Q: The target is a bacterial PIN domain-containing protein: MAFLLDSNIIIYSYSSEYEYLRALIVDESCIVSEISRVEVLGYHKLKKEEEKYVKDVFKYAPIIVPDEDVFDRAIEIRKKYNLKLGDSLIAATASVHDLEIYTRNLGDFERVIGLKCFNPIH

The starting antibody Fv, numbered sequentially along each chain, is: VH: EVQLVQSGAEVKKPGASVKVSCKASGYTLTDYAMHWVRQAPGQGLEWIGGIIPKFRITYYRRKFQGRVTMTADTSTSTVYMELSSLRSEDTAVYYCARVLFKRFSLRSGIAYWGQGTLVTVSS VL: DVQVTQSPSSLSASVGDRVTITCRSSQSLLFLGVKNMLSWYLHKPGKAPQLLIYDASNRASGVPDRFSGSGSGTDFTLTISSLQPEDFATYYCLQSFSWPQTFGQGTKVEIK

Here is the predicted structure of the unmutated complex.
Amino acid sequence: MAFLLDSNIIIYSYSSEYEYLRALIVDESCIVSEISRVEVLGYHKLKKEEEKYVKDVFKYAPIIVPDEDVFDRAIEIRKKYNLKLGDSLIAATASVHDLEIYTRNLGDFERVIGLKCFNPIH
Amino acid sequence: EVQLVQSGAEVKKPGASVKVSCKASGYTLTDYAMHWVRQAPGQGLEWIGGIIPKFRITYYRRKFQGRVTMTADTSTSTVYMELSSLRSEDTAVYYCARVLFKRFSLRSGIAYWGQGTLVTVSS
Amino acid sequence: DVQVTQSPSSLSASVGDRVTITCRSSQSLLFLGVKNMLSWYLHKPGKAPQLLIYDASNRASGVPDRFSGSGSGTDFTLTISSLQPEDFATYYCLQSFSWPQTFGQGTKVEIK
């Protein structure tokens, strides 16, 4: 089953503590979103070495551009579950494309009915 | 069994376009990425680009950018490559080829190849 | 573009010989310290190419044990331990690390 990485999983995979997460990024079932590219590469405290690493991740992984169906679903999710904008878009992307979300934030995503979530940490 | 059956040979004049089809059977088209590769007479293999049909993601080699379009029709289980503004150096055998693993990446090995389509551009 | 250069461009060998073909990349193909993005193909005239090795060292299903791949980073090797009559062909490496993906120029293996 294909899976969608939440932005924080990508960030964690840079550090030596979570280096084992790199196996997910090179997994051929791994998908990322342009939403995550904005969140990660747009972070104002991003260090030079981290920036190079995450640029390579987003060059490697298949990347989804959100479309009208994703935005319509995100509106529904945000209204119904009161998720933050970014989380609503990630949840909508996974819902529209039948993807499992890999995230540390199970608490927010598990509330969305019909959404498959997995915490790959630990 | 996985099969990729390509459309027949084509003879074209310079400046024309060609659209090569690749009909997939034995698997679900949207589960795998597809490459297009060519070989001109006396030359090696040249990667043209590829498509990930499920997400409509395409990648094209820069020299073909603006002249090549890759599409997929899931209702007929067929991918297409259209090459426009043909030149004599575009004479080649064109292959469609599917990736090895059920994944949404063009980066795994290229396991299943069509029979090839000869496109001849006479000037 | 990432350049991959094969050596030699051609060779002649006898049945039973050990054959070695190298592929050198202009930059490392080892992604995230985990996976080498290089594959090897066999191509005979009038036939479609055939995948031999993926991820630098993994033999594709149905490929005989005499074929092996090795190397990491920038230097890769395809080895045929005991050349058979059906092994005369042109061999290609392909890097899939960087866009565009690029083939080596090919190595023609001729049977004496």
């Amino acid at each position: 089953m294909a899976f969608l990485l939440d932005s924080n999983i990508i960030i964690y995979s840079y550090s030596s503590e979570y280096e084992y997460l790199r196996a997910l990024i090179v997994d051929e079932s791994c998908i990322v979103s342009e939403i995550s590219r904005v969140e990660v590469l747009g972070y104002h405290k991003l260090k030079k070495e981290e920036e190079k690493y995450v640029k390579d991740v987003f060059k490697y992984a298949p990347i989804i551009v959100p479309d009208e169906d994703v935005f319509d679903r995100a509106i529904e999710i945000r209204k119904k579950y009161n998720l933050k904008l970014g989380d609503s878009l990630i949840a909508a992307t996974a819902s529209v494309h039948d993807l499992e979300i890999y995230t540390r934030n199970l608490g927010d995503f598990e509330r969305v009915i019909g959404l498959k979530c997995f915490n790959p940490i630990h | 069994e996985v099969q990729l059956v390509q459309s027949g040979a084509e003879v074209k004049k310079p400046g024309a376009s060609v659209k090569v089809s690749c009909k997939a059977s034995g698997y679900t088209l949207t589960d795998y990425a597809m490459h297009w590769v060519r070989q001109a007479p006396g030359q090696g293999l040249e990667w043209i680009g590829g498509i990930i049909p499920k997400f409509r993601i395409t990648y094209y080699r820069r020299k073909f950018q603006g002249r090549v379009t890759m599409t997929a029709d899931t209702s007929t289980s067929t991918v297409y490559m259209e090459l426009s503004s043909l030149r004599s150096e575009d004479t080649a055998v064109y292959y469609c080829a599917r990736v090895l693993f059920k994944r949404f990446s063009l980066r795994s090995g290229i396991a299943y190849w069509g029979q090839g389509t000869l496109v001849t551009v006479s000037s | 573009d990432v350049q991959v250069t094969q050596s030699p461009s051609s060779l002649s060998a006898s049945v039973g010989d050990r054959v070695t073909i190298t592929c050198r990349s202009s930059q490392s193909l080892l992604f995230l310290g985990v996976k080498n993005m290089l594959s090897w193909y066999l191509h005979k005239p009038g036939k479609a190419p055939q995948l031999l090795i993926y991820d630098a060292s993994n033999r594709a299903s149905g490929v005989p044990d005499r074929f092996s791949g090795s190397g990491s980073g920038t230097d890769f090797t395809l080895t045929i331990s005991s050349l058979q009559p059906e092994d005369f062909a042109t061999y290609y490496c392909l890097q899939s690390f960087s866009w565009p993906q690029t083939f080596g120029q090919g190595t023609k293996v001729e049977i004496k």

A: All structures and effects on binding described here are computed predictions rather than measurements.

Q: Round 1 combines VH F104L + VH S105V + VL F31L. What happens?

A: VH Phe104 rests against target Ala2 and Ile31 and shares a backbone hydrogen bond with Glu28. VH Ser105 grazes target Glu28 and Pro62, while VL Phe31 meets target Val26, Asp56 and Tyr60. The variant underperforms in silico and has no reliable pose. Losing the rings may matter, but the changes cannot be separated. The starting design remains the template, the best so far.

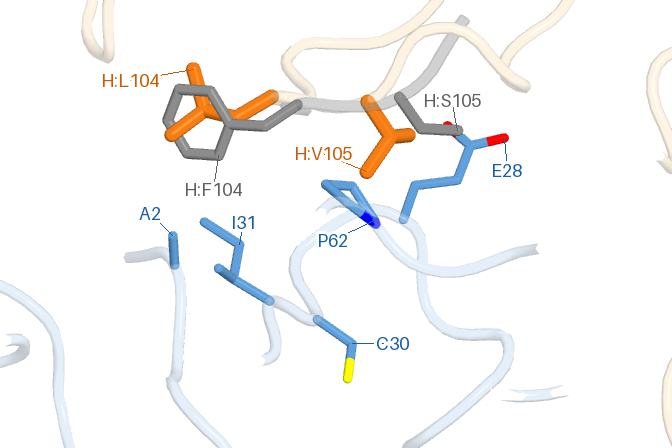
VH F104L + VH S105V near target Ala2, Glu28, Ile31 and Pro62, with old side chains gray, new ones orange and target residues blue. In every panel, a dashed line is a polar contact in that particular model; the text counts only contacts that most of the models share.

Q: What about VH R103N in round 2?

A: VH Arg103 forms a salt bridge with target Asp27 and touches Glu28. The change is predicted to be harmless but no help, so the template stays. Asparagine hydrogen-bonds to target Glu28, which VH Phe101 now also touches, perhaps offsetting the lost bridge.

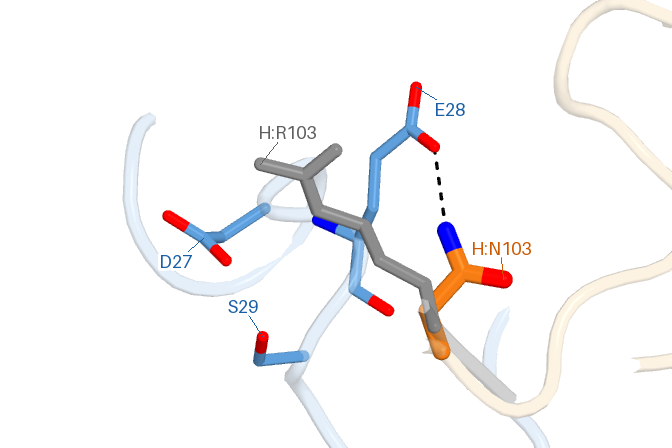
VH R103N beside target Asp27, Glu28 and Ser29.

Q: And round 3, VH F104R?

A: This replaces the ring lying against target Ala2 and Ile31. Predicted binding is weaker, and the change is dropped. No dependable pose emerges, though a charge probably suits that nonpolar patch poorly.

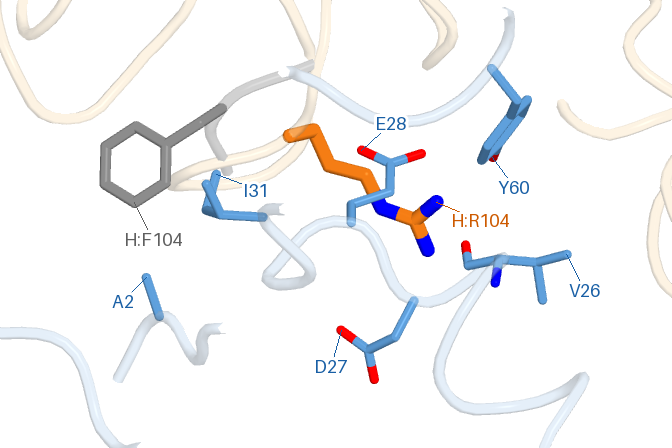
VH F104R laid onto the earlier design's pose, near target Ala2, Glu28 and Ile31.

Q: How does round 4, VH F55W + VH F104V + VH R107L, fare?

A: VH Phe55 contacts target Ile31, Ile64, His97 and Leu99, and VH Phe104 sits as before. VH Arg107 lies against target Tyr60 and hydrogen-bonds to the backbone there and at Lys59. The variant is about level by the score and is not kept. In a shifted pose, VH Trp55 meets target Ile63, VH Leu107 meets target Lys59, and VH Val104 has no lasting contact. The rearrangement may compensate for the losses.

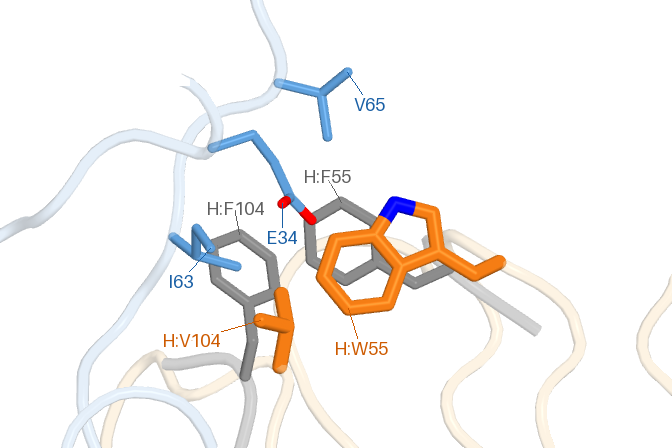
VH F55W + VH F104V near target Glu34, Ile63 and Val65, with the old binder laid onto the new pose.

Q: Round 5 brings VH I57W + VL M37Y + VL W99D. What follows?

A: VH Ile57 only brushes target Ile63, VL Met37 leans on target Tyr60, and VL Trp99 skims target Lys59. The modelled interaction gets stronger, and all three changes enter the template. VH Trp57 covers target Ile63 and Ile64, whereas VL Tyr37 just reaches target Val26 and VL Asp99 has no steady partner. The new hydrophobic contact may help outweigh the loss of the VH Arg103 salt bridge and VH Phe104 backbone bond, though this round isolates nothing.

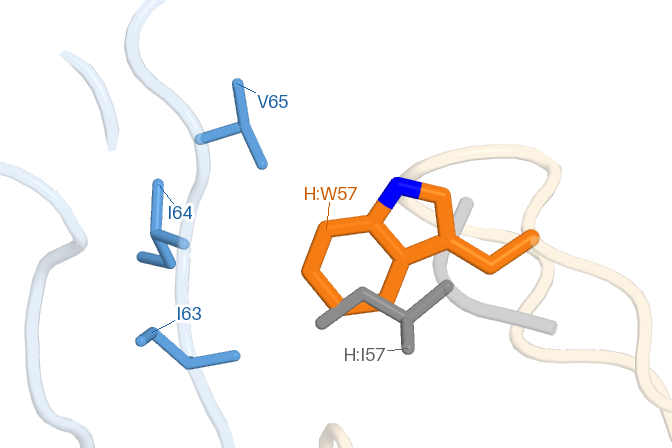
VH I57W beside target Ile63, Ile64 and Val65.

Q: What of VH K102H + VH R107V + VL V34W in round 6?

A: VH Lys102 lightly touches target Glu28 and Ser29, VH Arg107 bonds to the backbone of target Tyr60, and VL Val34 sits against target Arg22 and Val26. Predicted binding is far weaker, so the template stands. With no trustworthy pose, a lost hydrogen bond and crowding by tryptophan are only possible causes.

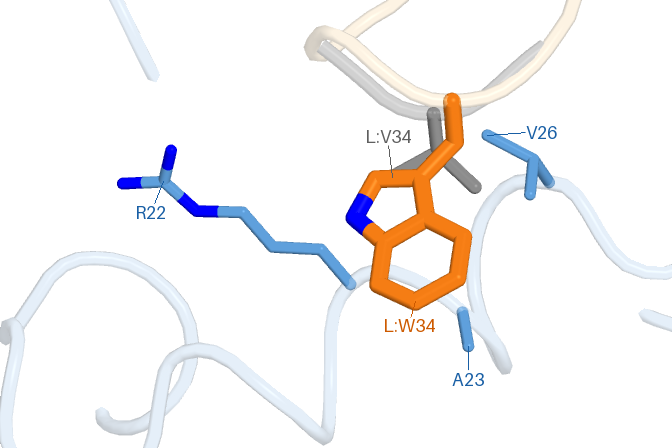
VL V34W near target Arg22, Ala23 and Val26.

Q: What does VL F97L do in round 7?

A: VL Phe97, in CDR-L3, contacts target Tyr60. The variant outperforms in silico and becomes the template. Leucine touches the same tyrosine, so the contacts do not explain the gain.

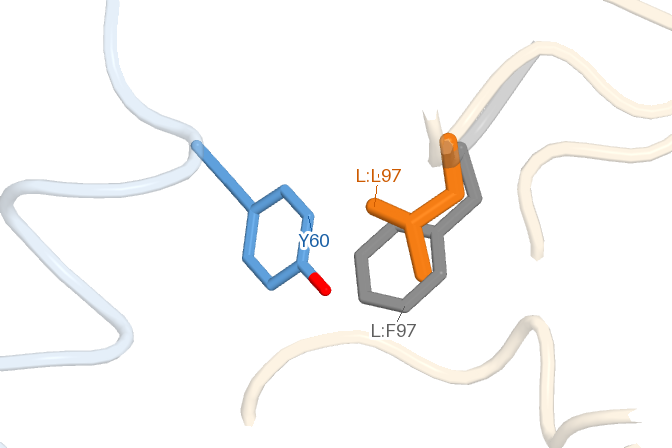
VL F97L next to target Tyr60.

Q: Round 8 is VH W57I. How does it compare?

A: The tryptophan spans target Ile63 and Ile64. Restoring isoleucine is predicted to be harmful, so VH Trp57 stays. Isoleucine hardly reaches target Ile63, and VL Leu32 loses target Val57, although VL Tyr37 gains a hydrogen bond to target Tyr60. This single change supports the inference that the broad ring earns its place by covering nonpolar surface.

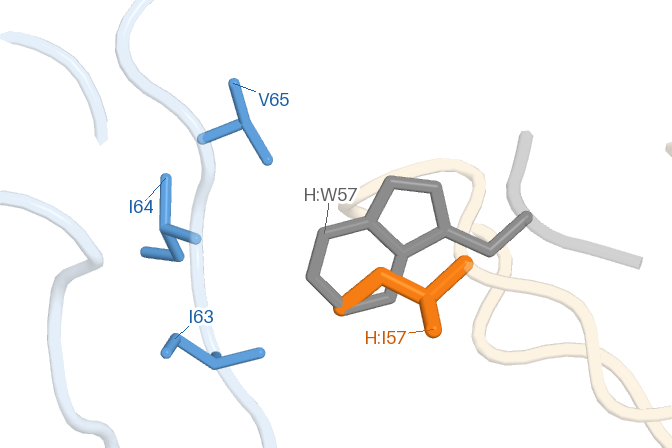
VH W57I beside target Ile63, Ile64 and Val65.

Q: And VH F101I in round 9?

A: VH Phe101, in CDR-H3, lies against target Glu28. The variant is inferior by the score and is set aside. Isoleucine keeps that contact and VL Val34 adds one with target Ala23, leaving the decline unexplained.

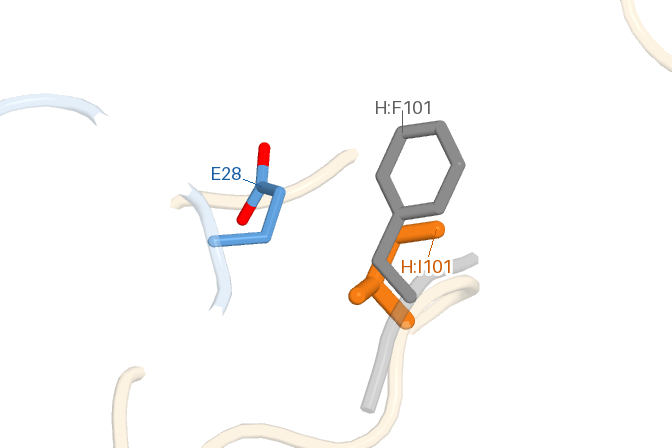
VH F101I next to target Glu28.

Q: What comes of round 10, VH T58I?

A: VH Thr58, in CDR-H2, makes no consistent target contact. Predicted binding is essentially unchanged, and the template stays. Isoleucine finds no partner either, presumably because the position lies outside the interface.

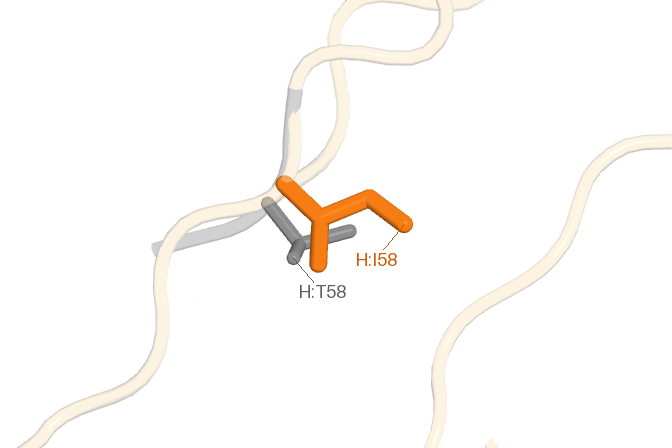
VH T58I, with no target residue close enough to be drawn.

Q: How about VH R103G in round 11?

A: In the template, VH Arg103 touches target Glu28 but lacks its original salt bridge. The variant is superior by the score and becomes the template. Glycine itself only grazes target Glu28 and Ser29. However, neighbouring VH Phe104 regains its backbone bond to target Glu28 and reaches Pro62 and Leu99. Glycine's small size and backbone freedom probably let the loop seat that ring better.

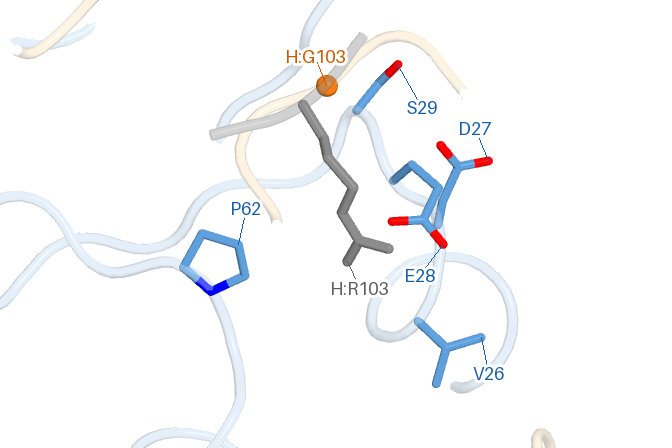
VH R103G near target Asp27, Glu28, Ser29 and Pro62.

Q: Round 12 joins VH S108K + VL L32A + VL K35Y. What is the result?

A: VH Ser108 touches target Glu28, and VL Leu32 nestles among target Arg22, Ile25, Tyr53 and Val57. VL Lys35 bonds to the backbone of target Val26 and forms a salt bridge with Glu28. The modelled interaction gets weaker, and none is kept. VH Lys108 picks up a backbone bond to target Val26, but VL Ala32 retains only target Arg22, and VL Tyr35 merely touches target Val26. The lost hydrophobic contacts and salt bridge are both plausible causes.

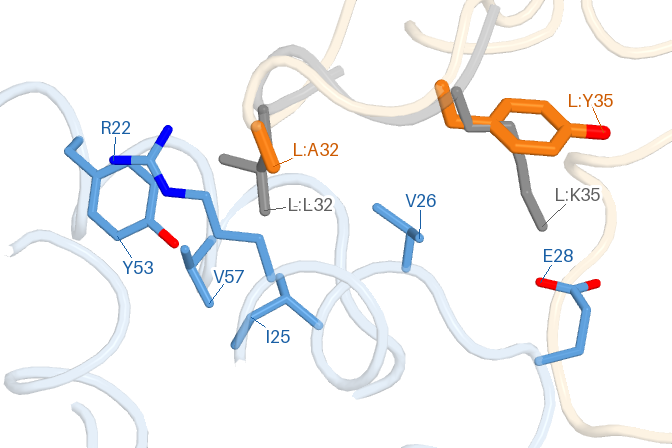
VL L32A + VL K35Y among target Arg22, Ile25, Val26, Glu28, Tyr53 and Val57.

Q: And round 13, VH S105Y + VL F31H + VL L97Y?

A: VH Ser105 skims target Glu28 and Pro62, VL Phe31 meets target Val26, Asp56 and Tyr60, and VL Leu97 shares that tyrosine. The combination underperforms in silico and is dropped. The new residues keep those partners, and VL His31 adds a hydrogen bond to target Asp56. Elsewhere, VH Phe104 loses target Leu99 and VL Asp55 nears the like-charged target Glu28, either of which may cancel any benefit.

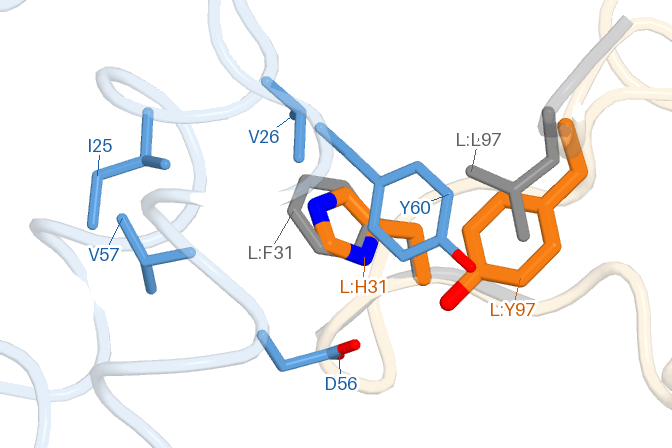
VL F31H + VL L97Y near target Val26, Asp56 and Tyr60.

Q: What happens with VH F101N in round 14?

A: VH Phe101 still rests on target Glu28. The change is predicted to be neutral, and the template keeps phenylalanine. Asparagine holds the contact and adds a hydrogen bond to that glutamate. Isoleucine's side chain cannot do so, which may explain why only asparagine makes up for the ring.

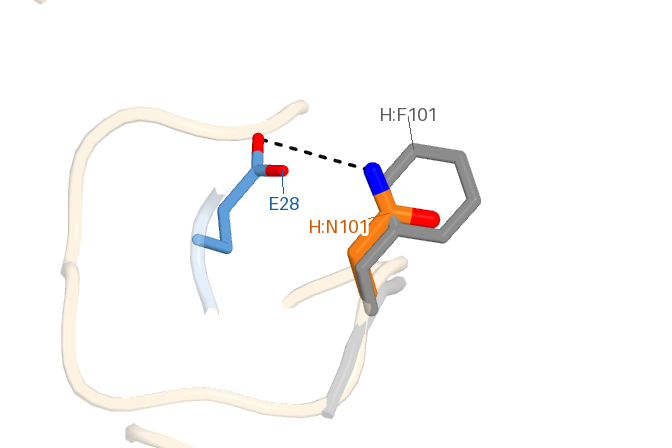
VH F101N next to target Glu28.

Q: Round 15 is VH G103K + VH S105A + VL Y37E. How does it do?

A: All three old residues make only glancing contact: VH Gly103 with target Glu28 and Ser29, VH Ser105 with target Glu28 and Pro62, and VL Tyr37 with target Val26. Predicted binding is weaker, so the template holds. VH Lys103 meets target Glu28, VH Ala105 meets target Pro62, and VL Glu37 hydrogen-bonds to target Tyr60. Yet VH Phe104 loses everything it gained in round 11. That fits the proposed role of glycine, although the other changes may contribute.

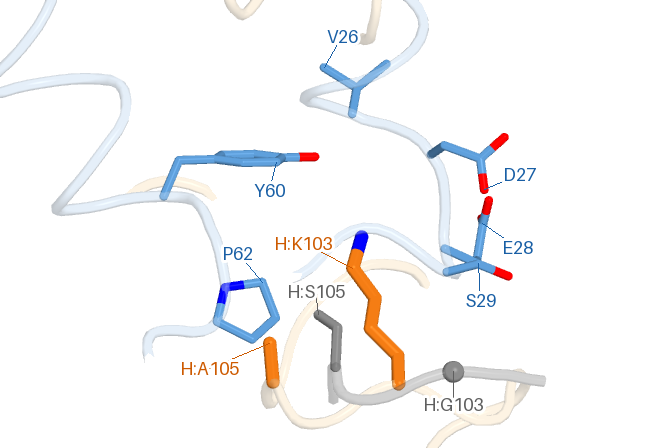
VH G103K + VH S105A near target Glu28, Ser29 and Pro62.

Q: Which design ranks highest overall?

A: The round 11 template, carrying VH I57W + VH R103G + VL M37Y + VL F97L + VL W99D, is far superior to the start by the score and has a confidently predicted interface: VH: EVQLVQSGAEVKKPGASVKVSCKASGYTLTDYAMHWVRQAPGQGLEWIGGIIPKFRWTYYRRKFQGRVTMTADTSTSTVYMELSSLRSEDTAVYYCARVLFKGFSLRSGIAYWGQGTLVTVSS VL: DVQVTQSPSSLSASVGDRVTITCRSSQSLLFLGVKNYLSWYLHKPGKAPQLLIYDASNRASGVPDRFSGSGSGTDFTLTISSLQPEDFATYYCLQSLSDPQTFGQGTKVEIK

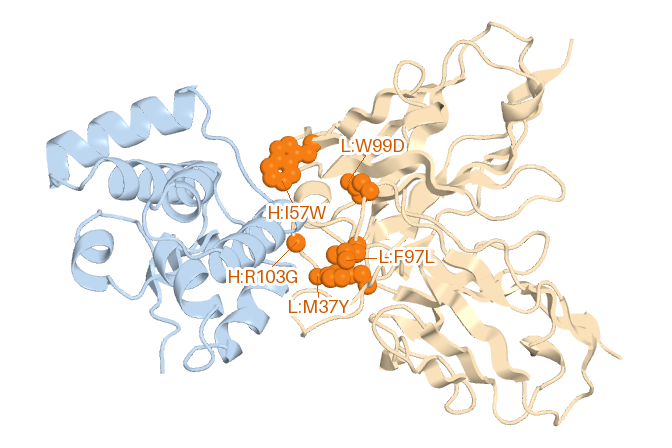
The whole final complex, with the target pale blue, the binder pale orange and side chains that differ from the start as orange spheres.

Q: What does this target want from a binder?

A: The predictions favor aromatic rings over its nonpolar loop residues: VH Phe55 on target Ile31 and Ile64, VH Trp57 on target Ile63 and Ile64, and VH Phe104 on target Ala2, Ile31, Pro62 and Leu99, with a flexible glycine at VH 103. Along the helices, they favor hydrophobic VL Phe31, Leu32, Val34 and Leu97 around target Ile25, Val26 and Tyr60.

The modelled polar anchors are long, basic side chains. VH Lys54, VH Arg107 and VL Lys35 bond to the target backbone at His97, Tyr60 and Val26 respectively, and VL Lys35 also pairs with target Glu28. Single changes support only the choices at VH 57, 101, 103 and 104 and VL 97, so the rest is less certain.

The predictions argue against arginine at VH 104 and isoleucine at VH 57 or VH 101, where the latter accepts phenylalanine or asparagine. More tentatively, they disfavor trimming VL Leu32, bringing acidic groups near target Glu28, and gaining hydrogen bonds at the expense of VH Phe104's fit.